# Side-chain changes in a nanobody against a bacterial LysR family transcriptional regulator

The target, a bacterial LysR family transcriptional regulator: MARPPVTMADASQHLRPQIRILFGSATTLGPGKARVLETIAETGSISATARELGMSYRRCWMLVDSLNRCFCEPVITTATGGANGGGAALTGFGREIIRRYRDIEVKAAHSVRSDIDALCALMTAPED

The starting nanobody, numbered sequentially rather than by an antibody scheme: EVQLVESGGGLVQAGGSLRLSCVASGITIRRSYMAWYRQPPGNERDWVATITGGLTFYADSVKGRFTVSRDNAKNTLYLQMNSLEPEDTATYYCWDGYNYIWGQGTLVTVSS

Predicted structure:
């Protein structure tokens, strides 16, 4: 039995493109890493960011380390120890990287909006 | 459903200030990519400011004069506009990048 098509209300809430930027086979920057950077800018802390995003401290730290290795300059500075534990902040370069990534995301989404709407008319709503 | 409603526009003299509000429903604004755009009369919609996570970004024409912020408890996005100039006259729109939803717009007119 065919499932009913996605309604326009459902599409506006659920169907969007995601942009991953690859260098070779590796994802240099995508929605997940962008979210980590944005959350660090908000919290100032790797541990708080990990809690906010529902991941372990070790995994969040490894993502930060990976981000700092992907670009010609560090995107995040860290400080060891202190009254509140380690601190973290975006560098000026890191802020520019996120600005550029979100600009790419916005421009891409705008350019294909009508195509996404057409595709939505042929889809069923995700069950989750 | 997702809905964005702007308010706070009006007529103001050059040098004055206004604060625009954008109340969101159907989304948690803290978790979204939010922006302000403006459309001057007879012109294209131009980007003004973005807030995503703890990061804010501004068009060069408004840096130092405009501040984007949000109140997560009220699920509201703000644009504080200071030192307004006649060239800031436009309809201002709130935008949600994840759901591709625009508000209805609020008109700001700056008289000299």
């Amino acid at each position: 039995m065919a499932r009913p098509p996605v309604t326009m209300a459902d599409a506006s809430q659920h169907l969007r493109p995601q942009i991953r930027i690859l260098f070779g086979s590796a994802t240099t920057l995508g929605p997940g890493k962008a979210r980590v950077l944005e959350t660090i800018a908000e919290t100032g802390s790797i541990s708080a960011t990990a809690r906010e995003l529902g991941m372990s401290y070790r995994r969040c730290w490894m993502l930060v380390d990976s981000l700092n290795r992907c670009f010609c300059e560090p995107v995040i500075t860290t400080a060891t120890g202190g009254a509140n534990g380690g601190g973290a902040a975006l560098t000026g370069f890191g802020r520019e990287i996120i600005r550029r990534y979100r600009d790419i995301e916005v421009k891409a989404a705008h350019s294909v909006r009508s195509d996404i709407d057409a595709l939505c008319a042929l889809m069923t709503a995700p069950e989750d | 459903e997702v809905q964005l409603v702007e308010s706070g526009g009006g007529l103001v003299q050059a040098g004055g200030s206004l604060r625009l509000s954008c109340v969101a429903s159907g989304i948690t604004i803290r978790r979204s990519y939010m922006a302000w755009y403006r459309q001057p009369p007879g012109n294209e919609r131009d980007w003004v400011a973005t807030i995503t996570g703890g990061l804010t970004f501004y068009a060069d024409s408004v840096k130092g004069r405009f501040t984007v912020s949000r109140d997560n408890a009220k699920n509201t996005l703000y644009l504080q506009m200071n030192s307004l100039e006649p060239e800031d006259t436009a309809t201002y729109y709130c935008w949600d990048g994840y759901n591709y939803i625009w508000g209805q717009g609020t008109l700001v007119t700056v008289s000299s």

All the structures and binding effects that follow were predicted by computation, and none was measured.

## Y33W

Consider first Y33W, which improved predicted binding. In the starting design, Y33 of CDR1 lay against R102 and V106 on a target helix. Tryptophan kept those contacts and reached target E105 as well, probably because its broader ring covered more of the helix.

There were adjustments elsewhere, too. The backbone of binder G97 gained a hydrogen bond to target R16, and binder Y98 gained one to target R35, while binder R30 lost its salt bridge to target E42. This variant became the incumbent, the design that the next change would be built on and compared with.

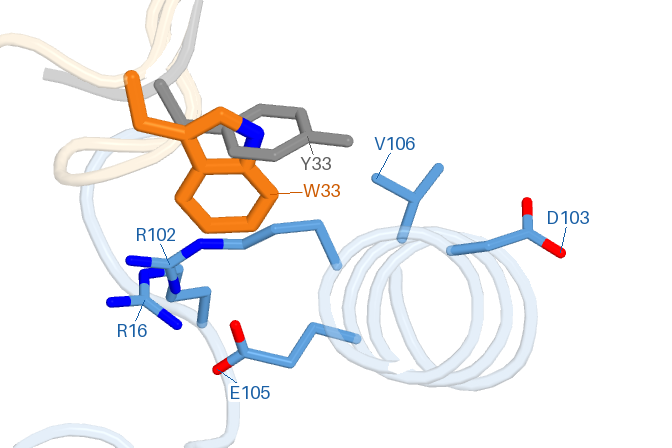
Y33W beside target R102, E105 and V106, with the old side chain in gray, the new one in orange and the target's residues in blue. Only one of the repeated predictions is pictured each time, with dashes for its possible hydrogen bonds; the text follows the consensus of the predictions, so the two can differ.

## G97D/Y100D

Next came G97D/Y100D, both in CDR3, and predicted affinity fell sharply. In the incumbent, G97 made its backbone hydrogen bond to target R16. Binder Y100 rested on target A109, H110 and R113 and hydrogen-bonded to H110.

With the aspartates in place, the model could not position the nanobody reliably, so we had no new contacts to read. Acids near arginines might sound attractive, but this pair removed an aromatic surface and a flexible glycine at once. Either loss could have been responsible.

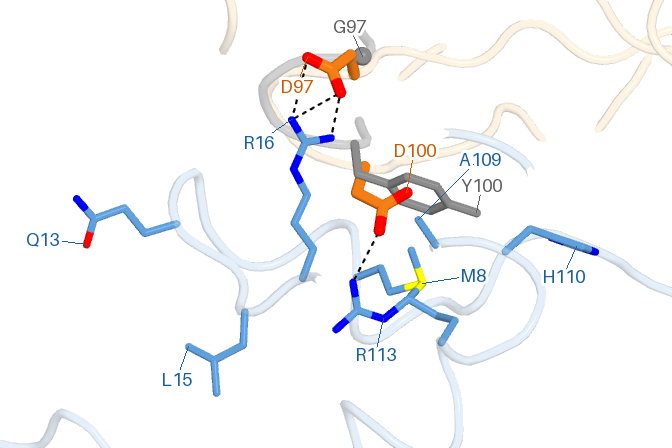
G97D/Y100D, with target residues including R16, A109, H110 and R113.

## Y98T

Here Y98T lowered predicted binding by a wide margin. The incumbent's Y98, in CDR3, lay against target R35, hydrogen-bonded to target R35 and R102, and held target R16 through its backbone. The threonine variant had no trustworthy bound structure.

Threonine also has a hydroxyl, but it is short and branches close to the backbone. It presumably could not replace the reach and flat face of a ring among those arginines.

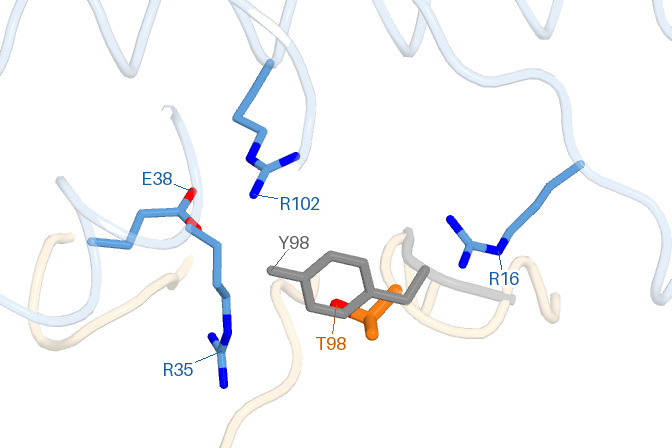
Y98T, with target R16, R35, E38 and R102.

## F57L/Y98F

Against the target, the F57L/Y98F form was predicted to perform far worse than the incumbent. Binder F57, in CDR2, had lain along target R95 and R99, and leucine took away its aromatic face. At binder position 98, phenylalanine kept the ring but dropped the hydroxyl that could bond to target R35 and R102.

Again the placement was too uncertain to interpret. Both changes looked conservative, and this variant alone could not tell us which one mattered.

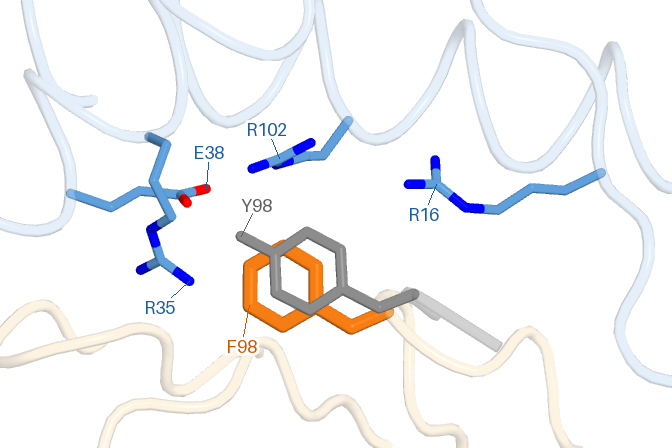
The Y98F change from F57L/Y98F, with target R16, R35, E38 and R102.

## Y98F/Y100W

Now take Y98F/Y100W, which strengthened binding in the model. Binder F98 gave up the tyrosine's hydrogen bonds to target R35 and R102, but it packed against both and kept the backbone bond to target R16. Binder W100 stayed on target A109 and H110, lost the hydrogen bond to H110 and the contact with R113, and extended to H14 and R16.

Broad ring contacts seem to have made up for the lost polar ones, although we could not divide the credit between the changes. The hydroxyl at position 98 was evidently dispensable in this setting, which cast suspicion on F57L in the previous variant. Both changes were carried into the new incumbent.

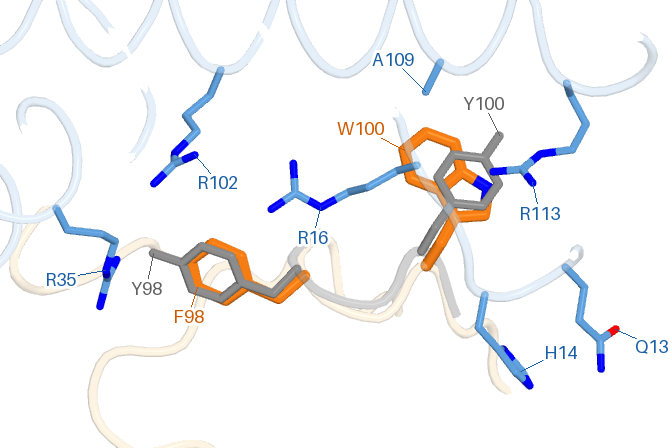
Y98F/Y100W, with target residues including H14, R16, R35, R102 and A109.

## R31Y

With R31Y, in CDR1, predicted affinity stayed about the same. Binder R31 had packed against target E42 and E52, formed a salt bridge with E52, and bonded to target R35 through its backbone. Tyrosine kept the backbone bond and the packing, and added target T39 and T43.

It could not form the salt bridge, however, and neighboring binder R30 lost its own bridge to E52. The extra packing may have roughly balanced the lost charge pairing. The incumbent stayed as it was.

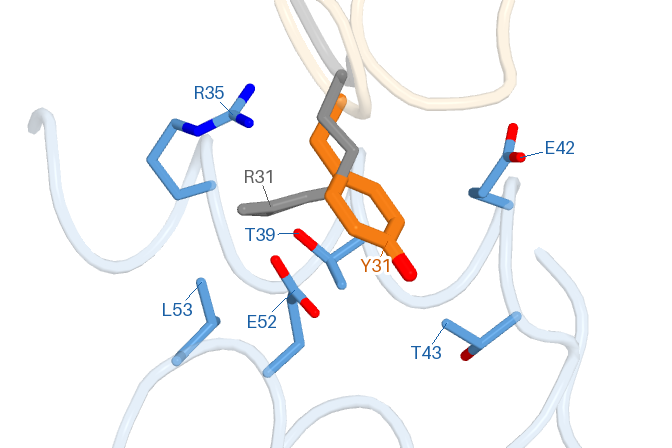
R31Y, with target R35, T39, E42, T43 and E52.

## R31Y/G53L

The combination R31Y/G53L greatly lowered computed binding. Binder G53, in CDR2, had only grazed target R35, E38 and E42. Leucine pressed against them, and the nanobody moved. Binder T52 and G54 lost their hydrogen bonds to target E38, and binder Y31 retained only its backbone bond to target R35.

Since R31Y alone had been neutral, G53L was the likely cause. The glycine probably let the loop approach the helix closely, so adding a side chain there cost the neighboring bonds.

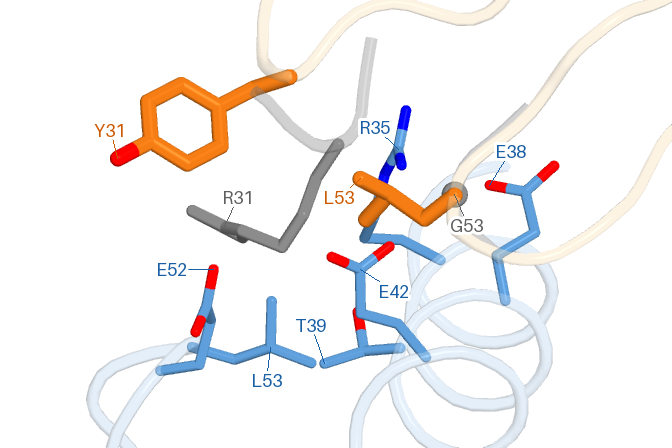
R31Y/G53L, with target R35, E38, T39, E42 and E52.

## N99G

The N99G form was also predicted to do far worse than the incumbent. Binder N99, in CDR3, had just brushed target H14, and glycine just brushed target Q13 instead. Elsewhere, binder W100 gained contact with target R113, and binder R31 lost its backbone bond to target R35.

These small differences did not explain so large a drop. One possibility is that glycine loosened the loop between binder F98 and W100.

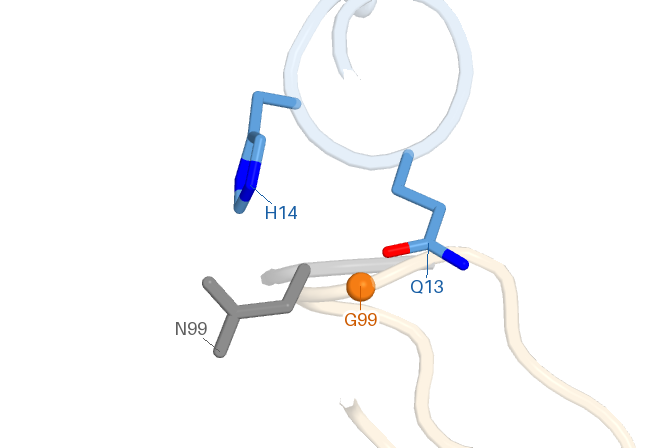
N99G, with target Q13 and H14.

## L55A

Consider L55A, which weakened predicted binding severely. Binder L55, in CDR2, had nestled among target A41, L90, R95 and I98, a largely hydrophobic patch. Alanine reached only R95.

The nanobody shifted, and binder W33 lost its contact with target R102. Framework Y37 of the binder picked up target D103 and V106, apparently without making up the difference. The leucine seems to have both filled the patch and set the nanobody's orientation.

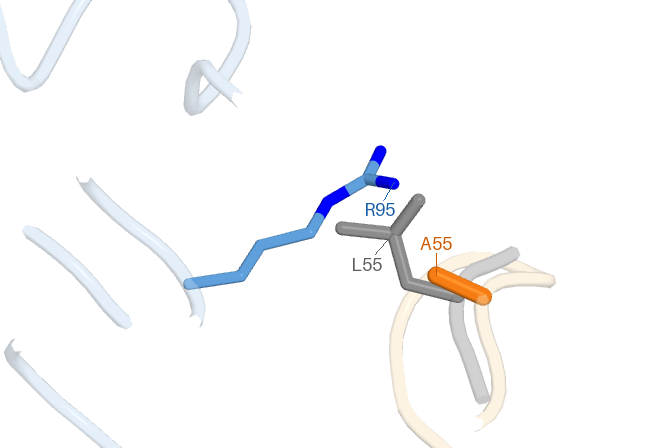
L55A beside target R95, with the old binder laid onto the new pose.

## R31L

For R31L, the computed affinity went up. Leucine kept the backbone bond to target R35 and the packing on target E42 and E52, and it added target T39. The arginine's salt bridge to E52 went, but this time binder R30 kept its own.

A compact hydrophobic side chain probably fitted against T39 and the carbon portions of the glutamates without disturbing its neighbor, something tyrosine had not managed. R31L joined the incumbent.

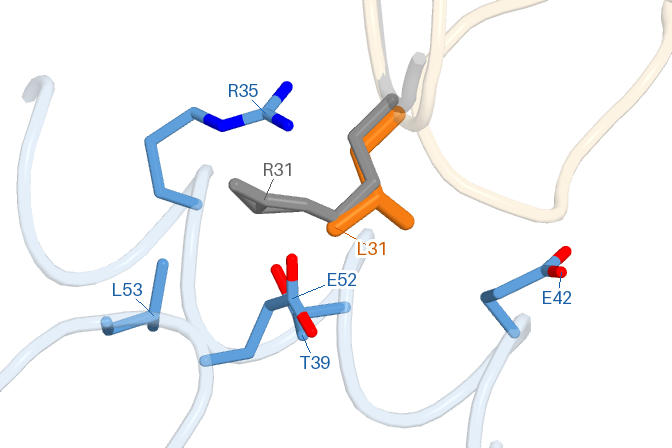
R31L, with target R35, T39, E42 and E52.

## N99Y

Here N99Y kept predicted binding steady. Tyrosine, like the asparagine before it, made only glancing contact with target H14, so the ring found nothing useful to cover. Taken with N99G, this suggested that having a side chain here mattered more for the loop's shape than for touching the target. The incumbent kept N99.

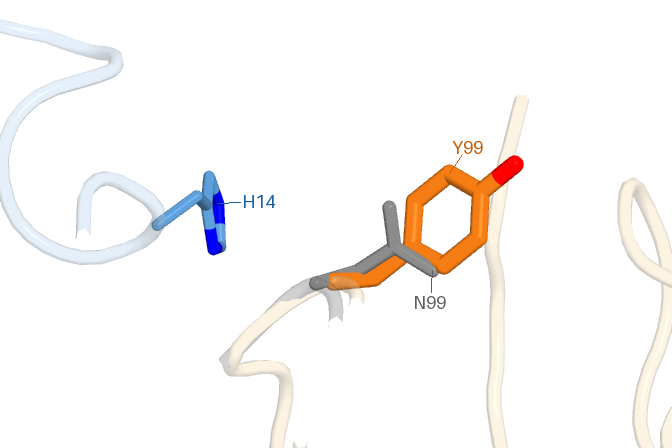
N99Y, with target H14.

## L31E/L55A

In the model, L31E/L55A fared far worse than the incumbent. Binder L31 had sat against target T39, E42 and E52, and binder L55 had filled the patch around target L90 and I98. With both replaced, no dependable bound arrangement emerged.

A glutamate beside target glutamates could well have been repelled. But L55A had already been very costly alone, so we could not establish what L31E added.

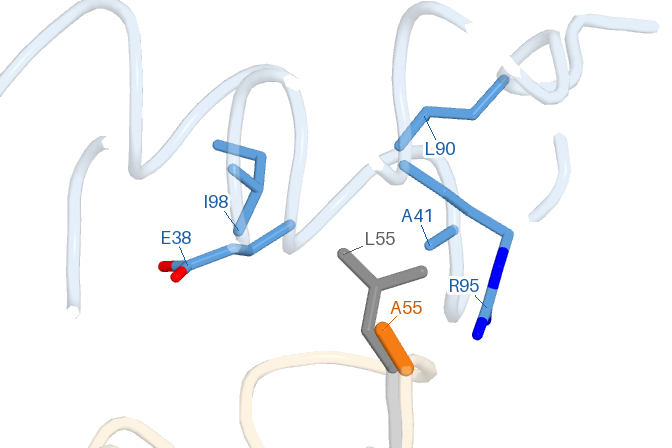
The L55A change from L31E/L55A, laid onto the earlier design's pose, with target E38, A41, L90, R95 and I98.

## W95G

Then take W95G, which sharply reduced predicted binding. Binder W95, at the base of CDR3, had packed on target V106, whereas glycine made no lasting contact. Further along the loop, binder G97 and F98 lost their backbone bonds to target R16, and F98 left target R35.

New salt bridges, from binder D96 to target R16 and from binder R70 to target E42, did not rescue the variant. The tryptophan probably supported the loop as well as covering the valine.

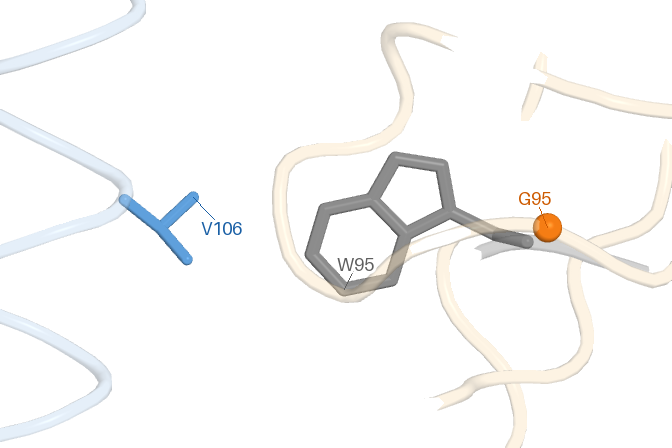
W95G, with target V106.

## F57S

After F57S, modelled affinity was much lower. The binder's F57 ring had spread across target R95, I98 and R99, while serine scarcely reached R99. Binder T56 also lost its backbone bond to target R95, and binder W100 lost contact with target H110.

This change stood alone, so it showed directly that the position mattered. Along with the earlier F57L variant, it suggested a preference for a broad ring over those long arginine side chains.

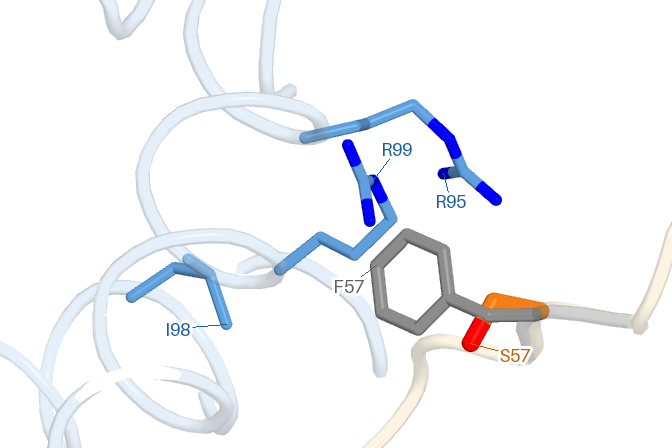
F57S, with target R95, I98 and R99.

## L31W

Here L31W lowered predicted binding, plainly but less drastically. Tryptophan packed on target T39, E42 and E52 as leucine had, and added a hydrogen bond to E52. However, the backbone bond to target R35 was no longer seen. Binder R30 lost its salt bridge to target E52, although binder R70 gained one to target E42.

Both rings tried at position 31 had thus cost R30 that bridge, which suggested that leucine was the better size.

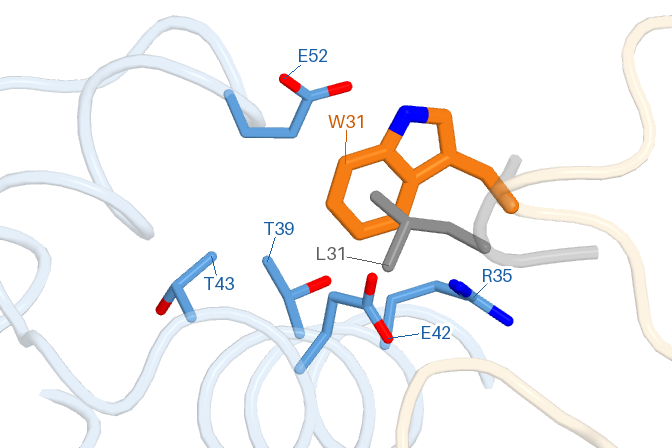
L31W, with target R35, T39, E42, T43 and E52.

## G97S

The G97S form was predicted to bind far less well than the incumbent. Serine kept the backbone bond to target R16 and added packing on target R102, but the nanobody moved. Binder R30 lost its bridge to target E52, and binder L31 and G54 lost their backbone bonds to target R35 and E38, respectively.

Even a small side chain seems to have acted as a wedge here. That would also fit the earlier result with G97D/Y100D.

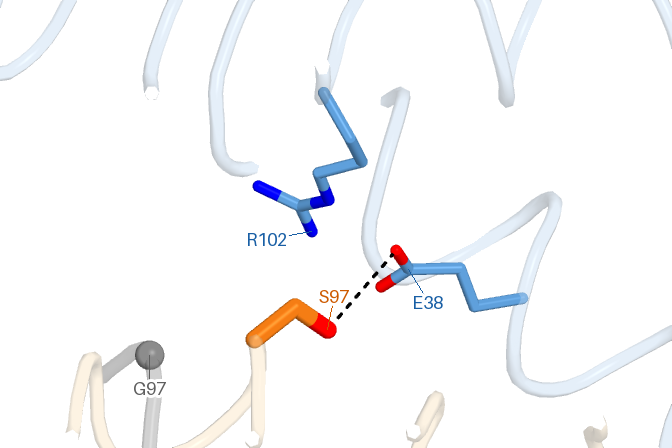
G97S, with target E38 and R102.

## The resulting design

The best design overall carried R31L/Y33W/Y98F/Y100W. It was predicted to bind far better than the starting nanobody, with a confidently modelled interface.

Its sequence: EVQLVESGGGLVQAGGSLRLSCVASGITIRLSWMAWYRQPPGNERDWVATITGGLTFYADSVKGRFTVSRDNAKNTLYLQMNSLEPEDTATYYCWDGFNWIWGQGTLVTVSS

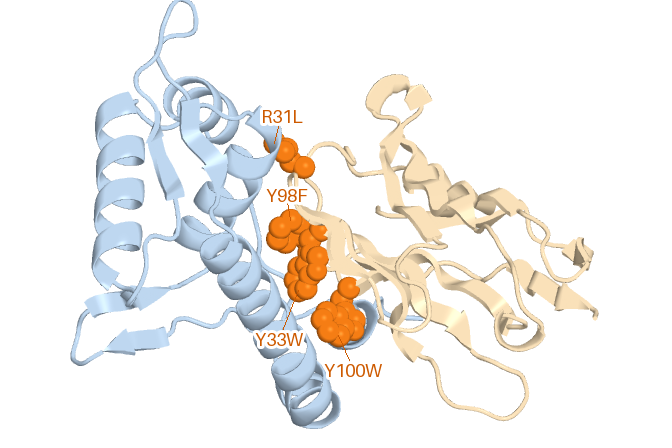
The whole final complex, with the target in pale blue, the binder in pale orange and the side chains that differ from the start as orange spheres.

## What this target wants from a binder

The predictions favored broad aromatic side chains along the target's helices. Binder W33 covered target R102, E105 and V106, with binder W95 also on V106, and binder F57 lay across target R95, I98 and R99. Binder F98 met target R35 and R102, and binder W100 stretched from target H14 and R16 to A109 and H110, though these were favored only as a pair.

Leucine suited binder position 55, in the hydrophobic patch around target A41, L90 and I98, and position 31, beside target T39. The best design also retained binder R30's salt bridges to target E42 and E52, and hydrogen bonds from CDR2 to target E38 and from the CDR3 backbone to target R16.

The predictions argued against shrinking binder positions 55, 57, 95 or 98, putting glycine at 99, or crowding 31 with a large ring. They also favored keeping glycine at binder positions 53 and 97, where an added side chain gained local contact but appeared to push the rest of the nanobody out of place.